Biochemist: An arginine sits on one of this target's helices, right beside a glutamate. The protein is the ribosomal protein L7/L12 C-terminal domain-containing protein from Chloroflexota, and our binder is an antibody Fv.

Target sequence: MPAPQSLSCPNCNAALDYAGEQSVIRCEYCGSSVVVPESVRPTAPKPDPLVSDPTLSEVAALFRAGKRVQATILYREITGAGLKEAKLALDRFAAGEPLRRPNRMGG

Starting Fv: VH: QVQLVQSGAEVKKPGASVKVSCKASGYSITDLVIHWVRQAPGQGLEWMGETGRGDGDVTYNEKFKGKATMTRDTSTSTAYMELSSLRSEDTAVYYCTIIGINYEIRNYWGQGTLVTVSS VL: DIVMTQTPLSLSVTPGQPASISCRSSQSDVDSDAKAYLEWYLQKPGQSPKLLIYKVSNRYSGVPDRFSGSGSGTGFTLKISRVEAEDVGVYYCFQESVDLNTFGGGTKLEIK

In silico complex, binder last:
Amino acid sequence: MPAPQSLSCPNCNAALDYAGEQSVIRCEYCGSSVVVPESVRPTAPKPDPLVSDPTLSEVAALFRAGKRVQATILYREITGAGLKEAKLALDRFAAGEPLRRPNRMGG
Amino acid sequence: QVQLVQSGAEVKKPGASVKVSCKASGYSITDLVIHWVRQAPGQGLEWMGETGRGDGDVTYNEKFKGKATMTRDTSTSTAYMELSSLRSEDTAVYYCTIIGINYEIRNYWGQGTLVTVSS
Amino acid sequence: DIVMTQTPLSLSVTPGQPASISCRSSQSDVDSDAKAYLEWYLQKPGQSPKLLIYKVSNRYSGVPDRFSGSGSGTGFTLKISRVEAEDVGVYYCFQESVDLNTFGGGTKLEIK
């Protein structure tokens, strides 16, 4: 029998139903985006050793599956990166460098 | 709430250059991807390129390489597009915009800047 | 290079009647995965374009539910279930890709 997962919206304190694998969900009561703590998620697949930022885990999975276009576009959606910056990040990831968000100091 | 306010209309002679400005308010331009879109009179929209967040993160539509130069000045929160060697076919309204898949900050368009190139 | 072909180039619709606008991408430069990032814009006369639909089928905030998008692969459709006078303008599809972002040629909607 599945155990229910307990999650509350940090904006409106509503109890949320969560049974998915998403790291971010939308509160059905106030519409806020809610970051799902790792402690309430189901057991995830093994993390990619080059990915320490869990918000990029799906990007890495898409890239490893050969879905480079989709991975690039998802990276831009998550990070707000420009196209050249996103392509460079994934090229570096392909070359064995860690997959990271864009440099915050570069603005 | 983001606002994009562009510089005013320009009338130029063939061979001149023009620099259109796009000032962002309500959000730091450092965090924005700014696109440039052209619309010739009576014609459709044409994507020209984008400036991203990082140094040198500029992507041009091949059609406009060598014609357009896109830059930004984060200290004034302003993006720029310069057109060189103007010709009459460069007569158009030029928009700066935040479009594409960045779902939190999208669907903001400048008011457009009419550039008229006539002898 | 991607070419986005819209059909029809124009249409004239009686208010209350449905309308359908198609957008088809050229296949030579397009990965099928990239089509998931297709958008629809409306440019009303004298205005800047405004987003209607993102990611093929999601309505942008404030867009009436009479607008719907669908499609996959190289073919996409915007439907208006009941056209209203305020829907007049030019509709553009827009595709984001890793190499080039491209607008369709536009479809002018008029009221009969």

How should I read the interface?

Structural biologist: Every structure and binding outcome here is computed, and none is measured. Numbering is sequential along each chain. Binder residues carry HC or LC, for heavy or light chain, and unprefixed residues are the target's. Your arginine is R76, next to E77, and a short loop from G80 to G82 leads into the helix bearing L83, K84 and E85.

Biochemist: Take Y to R at HC position 103, in CDR-H3, where the tyrosine only grazes E77. Does this variant bind less well than the starting design?

Structural biologist: No, it is predicted to bind better, and it becomes the working design. The arginine packs against E77, forms a salt bridge with it and adds a hydrogen bond between their backbones. LC K55 also settles against E77. A long, positive side chain probably suits this carboxylate better than a neutral ring.

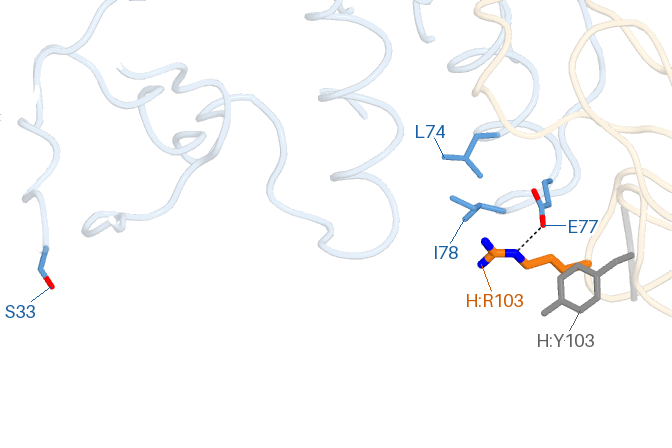
Y to R at HC position 103 near E77 and I78, with the old side chain gray, the new one orange and target residues blue. Dashes in these pictures mark polar contacts in a single prediction; the description keeps to bonds found in a majority of the models.

Biochemist: HC V58, in CDR-H2, hydrogen-bonds to K84 through its backbone. Would V to I at position 58 compromise the hold?

Structural biologist: Unlikely; the predicted hold stays about the same, and we keep valine. Isoleucine only brushes K84, while HC T30 gains contact with M105 and LC V98 with I73. Those changes may offset one another.

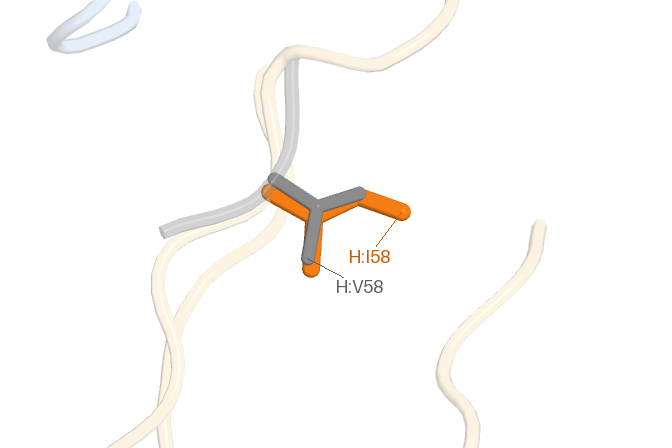
V to I at HC position 58, with no target residue close enough to be drawn.

Biochemist: HC E50 forms a salt bridge with R76. Is binding preserved with E to Y at position 50?

Structural biologist: No, predicted binding is sharply reduced, and the variant has no reliable placement on the target. Tyrosine removes the charge that pairs with R76 and adds a bulky ring, and either could be responsible.

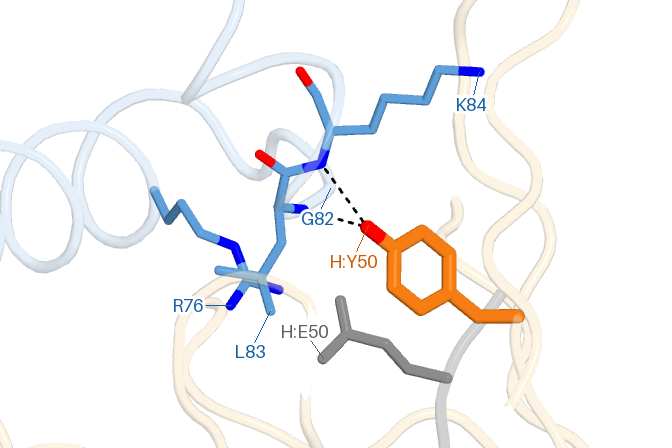
E to Y at HC position 50, near R76, G82, L83 and K84.

Biochemist: Now V to T at HC position 33, G to S at HC 54 and L to Q at LC 100. The valine skims R76 and G80 through G82, and the other two make no lasting contact. Would this variant bind less well than the working design?

Structural biologist: Yes, less well in the prediction. The threonine skims the same residues, the serine meets M105, and the glutamine finds no steady partner. The binder shifts, and HC R103 trades its salt bridge and backbone bond with E77 for packing on I78. That may explain the decline, but no single replacement can be blamed.

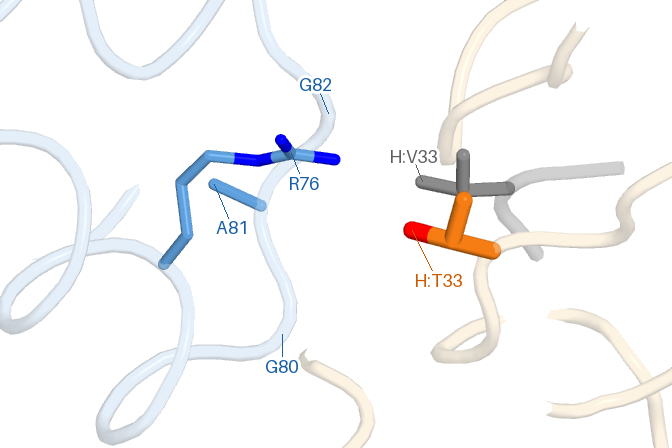
V to T at HC position 33, beside R76, G80, A81 and G82.

Biochemist: Combine V to T at HC position 33 with I to P at HC 101 and N to G at LC 101. The isoleucine rests against I73, R76 and E77, while the asparagine has no regular partner. Does this variant bind less well?

Structural biologist: Yes, its computed binding is weaker, so it is set aside. The threonine hydrogen-bonds to the G80 backbone, the proline keeps the isoleucine's partners, and the glycine makes no steady contact. HC W47 and HC E50 gain packing on L83, but HC D57 loses its contact with G82 and its bond to the K84 backbone. That loss could matter, though its source is unclear.

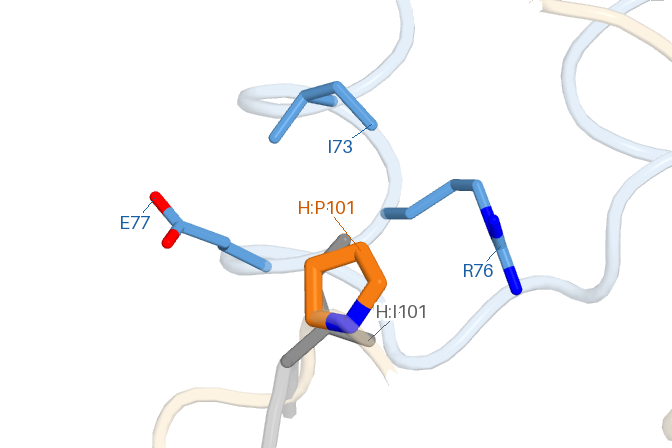
I to P at HC position 101, beside I73, R76 and E77.

Biochemist: HC D57 lies against G82 and K84 and hydrogen-bonds to the backbone of K84 and E85, despite sharing E85's charge. Would D to Y at position 57 compromise the hold?

Structural biologist: Yes, the model expects a weaker hold. Tyrosine packs on K84 and L88, but both hydrogen bonds vanish. A short carboxylate can accept bonds from exposed backbone amides near the start of a helix, which seems worth more here than relieving the repulsion.

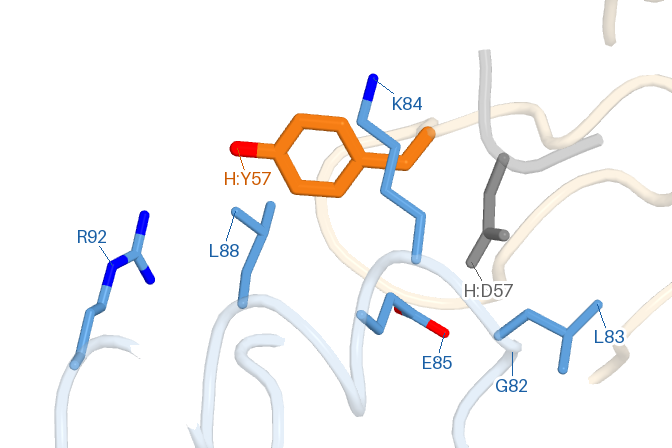
D to Y at HC position 57, near G82, K84, E85 and L88.

Biochemist: HC N102 sits against G80. Is binding preserved with N to K at position 102?

Structural biologist: No, it is predicted to fall steeply. The lysine lies against E77 instead, and the binder moves. Both HC R103's backbone bond and LC Y37's hydrogen bond to E77 are lost. The longer side chain may disturb the existing arrangement around that glutamate.

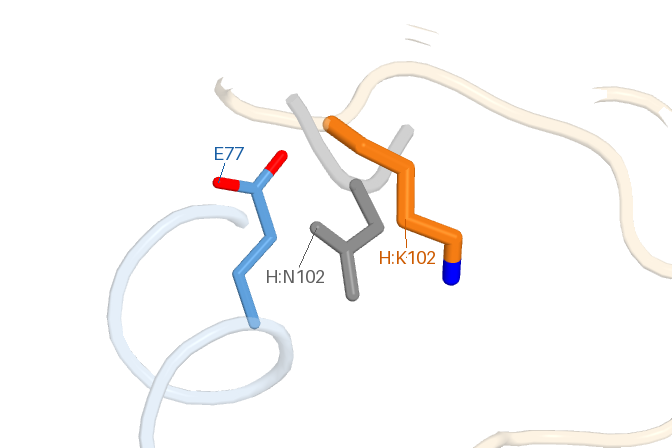
N to K at HC position 102, with E77.

Biochemist: HC G52 makes only glancing contact with G82. Would G to A at position 52 bind less well?

Structural biologist: Yes, far less well by prediction, with no convincing bound arrangement. Perhaps even a methyl group is too much so near the target's loop, or CDR-H2 needs a backbone shape that favors glycine.

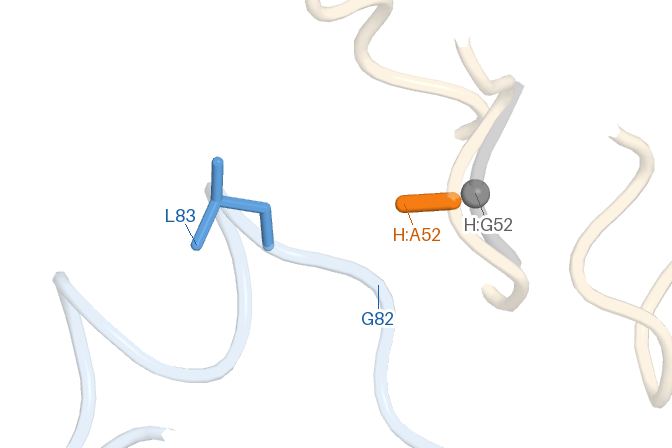
G to A at HC position 52, beside G82 and L83.

Biochemist: HC D31, in CDR-H1, has a salt bridge to R104. Does the variant with D to E at position 31 bind less well?

Structural biologist: No, just about as well in the model, and aspartate stays. The glutamate loses the bridge and merely brushes M105, suggesting that this pairing contributes little.

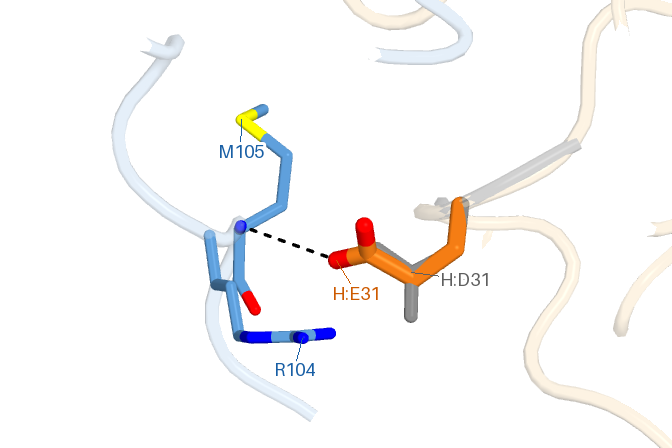
D to E at HC position 31, near R104 and M105.

Biochemist: Consider I to P at HC position 101 alone, where isoleucine contacts I73, R76 and E77. Would that compromise the hold?

Structural biologist: Unlikely; the hold is predicted to tighten, and proline joins the working design. It packs on the same residues, while LC D31 gains contact with V69, LC D33 with Q70 and LC V98 with I73. Its ring may stiffen CDR-H3 and help seat the light chain. The earlier decline therefore probably comes from its companion replacements, or from the combination.

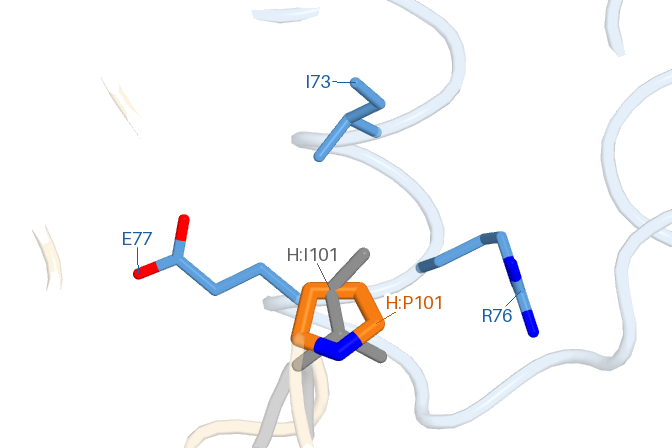
I to P at HC position 101, with I73, R76 and E77.

Biochemist: HC R53 now touches M105, forms a salt bridge with E85 and hydrogen-bonds to the N103 backbone. Is binding preserved with R to W at position 53?

Structural biologist: No, predicted binding is greatly reduced, and no trustworthy complex emerges. Tryptophan cannot supply the salt bridge, and its rigid ring probably cannot follow arginine's flexible reach.

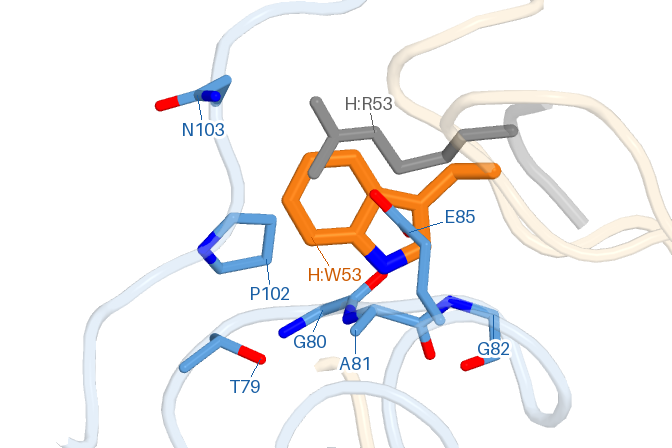
R to W at HC position 53, near G80, A81, E85 and N103.

Biochemist: Return to HC D57 and its bonds to the K84 and E85 backbone. Would D to P at position 57 bind less well?

Structural biologist: Yes, much less well, according to the prediction. Proline only packs on K84, having no side-chain acceptor for those amides. Elsewhere, LC Y37 loses its bond to E77 and LC V98 leaves I73, so a strained loop may be unsettling the wider interface.

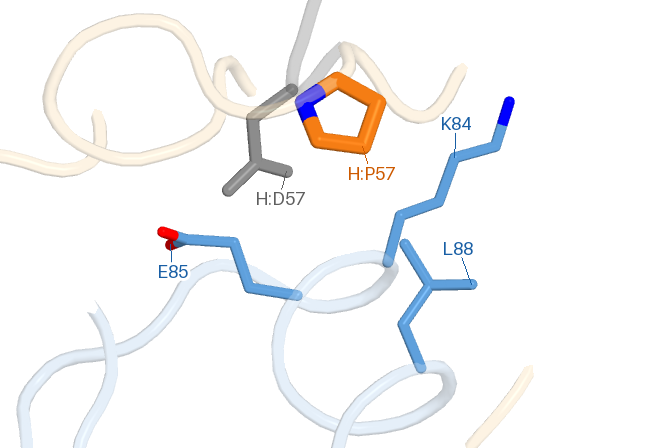
D to P at HC position 57, near K84, E85 and L88.

Biochemist: Try three HC replacements: R to M at position 53, D to N at 57 and R to L at 103. The old residues respectively pair with E85, bond to the K84 and E85 backbone, and pair with E77. Does this variant bind less well?

Structural biologist: Yes, computed binding is far weaker, and its position on the target is uncertain. Losing both arginine salt bridges is a plausible cause. With three charges removed together, we cannot tell whether asparagine alone would be tolerated.

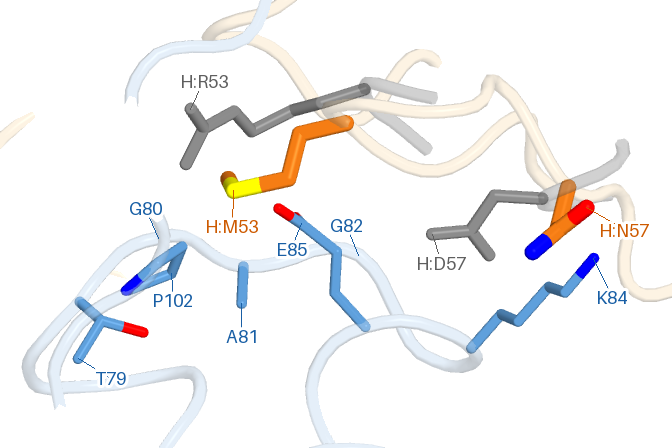
R to M at HC position 53 and D to N at HC position 57, near G80, G82, K84 and E85.

Biochemist: Next come G to I at HC position 54, V to R at LC 98 and D to L at LC 99. The glycine grazes M105, the valine packs on V69, T72, I73 and L83, and the aspartate has a salt bridge to K87. Would these compromise the hold?

Structural biologist: Unlikely; the predicted hold tightens, and all three enter the working design. The isoleucine packs on E85, the arginine just skims V69, and the leucine rests against L83. HC R53 also gains a bond to the G80 backbone. New nonpolar packing may outweigh the lost contacts, but this variant cannot apportion the credit.

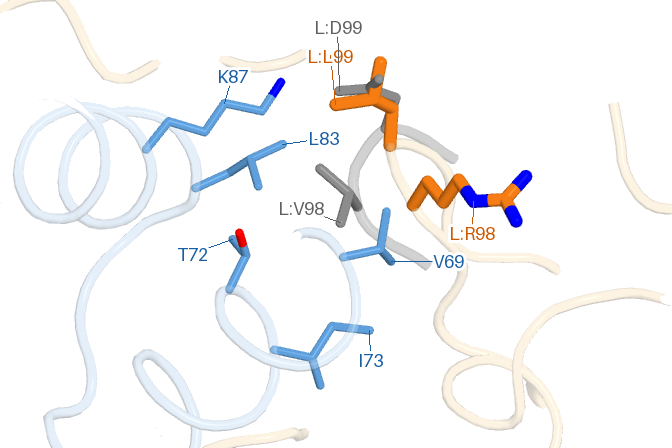
V to R at LC position 98 and D to L at LC position 99, near V69, I73, L83 and K87.

Biochemist: With LC L99 resting on L83, is binding preserved if we go back, L to D at position 99?

Structural biologist: No, it drops markedly in the prediction, so leucine stays. The salt bridge to K87 returns and LC R98 touches K87, but the leucine's packing is gone. In this background, covering L83 appears more valuable than pairing with the lysine, perhaps because water competes for exposed charges.

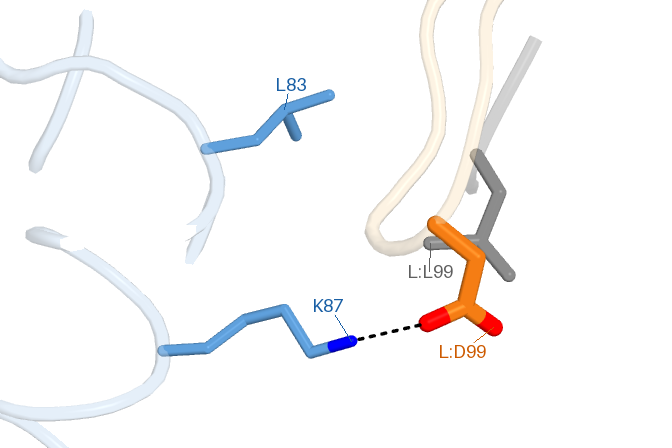
L to D at LC position 99, with L83 and K87.

Biochemist: HC R53 now lies along G80 and A81, bonds to the T79 and G80 backbone, and pairs with E85. Would R to H at position 53 bind less well?

Structural biologist: Yes, it is expected to bind much less well, and the model finds no dependable placement. Histidine is shorter and mostly neutral. As with tryptophan and methionine, arginine's combination of reach, charge and hydrogen-bond donors is missing, which probably matters.

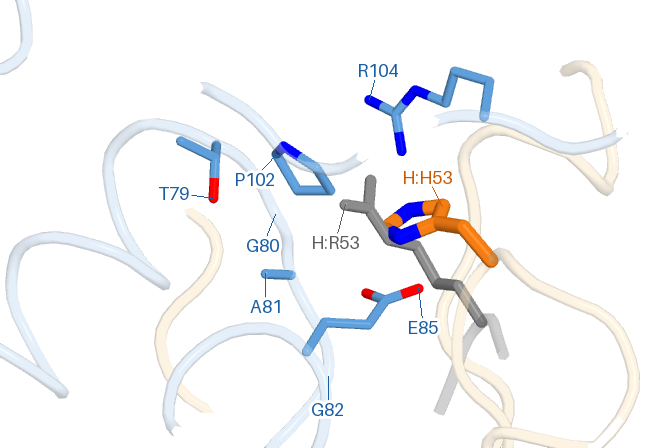
R to H at HC position 53, near T79, G80, A81 and E85.

Biochemist: HC D57 still bonds to the K84 and E85 backbone. Does the variant with D to Q at position 57 bind less well?

Structural biologist: Yes, predicted binding is far weaker. Glutamine packs on E85 without those bonds, and the binder shifts, costing HC R53 its links to the G80 backbone and E85. Polarity alone seems insufficient; aspartate's length and charge probably both count.

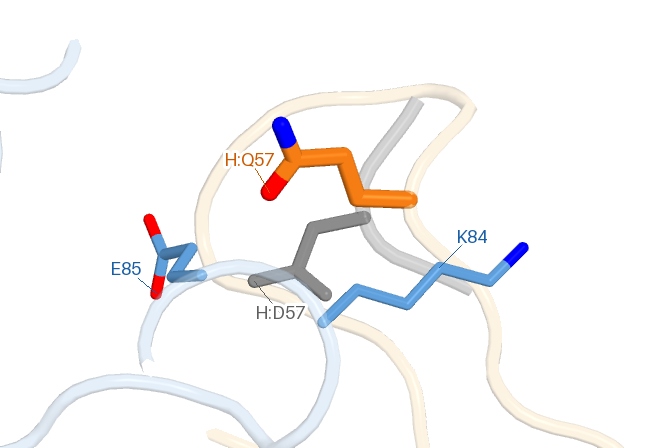
D to Q at HC position 57, with K84 and E85.

Biochemist: Which design is best overall?

Structural biologist: The one carrying HC I54, HC P101, HC R103, LC R98 and LC L99. It is predicted to bind far better than the start, with a confidently modelled interface.

Its sequence: VH: QVQLVQSGAEVKKPGASVKVSCKASGYSITDLVIHWVRQAPGQGLEWMGETGRIDGDVTYNEKFKGKATMTRDTSTSTAYMELSSLRSEDTAVYYCTIIGPNREIRNYWGQGTLVTVSS VL: DIVMTQTPLSLSVTPGQPASISCRSSQSDVDSDAKAYLEWYLQKPGQSPKLLIYKVSNRYSGVPDRFSGSGSGTGFTLKISRVEAEDVGVYYCFQESRLLNTFGGGTKLEIK

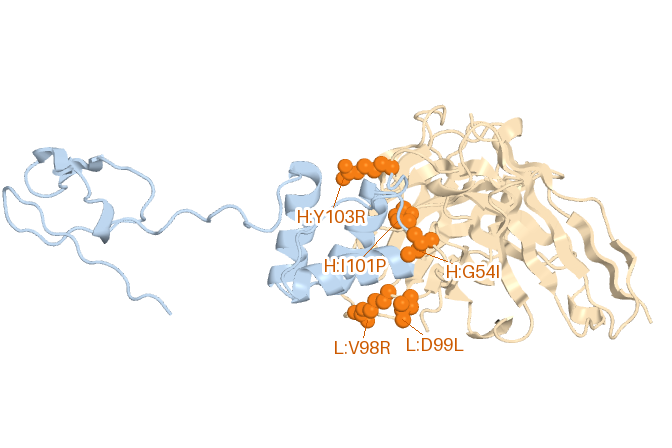
The whole final complex, with the target pale blue, the binder pale orange and side chains that differ from the start as orange spheres.

Biochemist: So what does this target want from a binder?

Structural biologist: The predictions favor an acid at HC 50 facing R76, and arginine at HC 103 engaging E77 alongside LC Y37 and LC K55. They favor arginine at HC 53 to span the T79 and G80 backbone and E85, and aspartate at HC 57 for the K84 and E85 backbone. Proline at HC 101 suits the helix surface at R76 and E77, and leucine at LC 99 suits L83. HC 31 and HC 58 tolerate conservative replacements, while the separate contributions of HC I54 and LC R98 remain unresolved.

The predictions argue against adding a side chain at HC 52, putting lysine at HC 102, placing rings at HC 50, 53 or 57, or giving up the packing on L83 for a salt bridge to K87.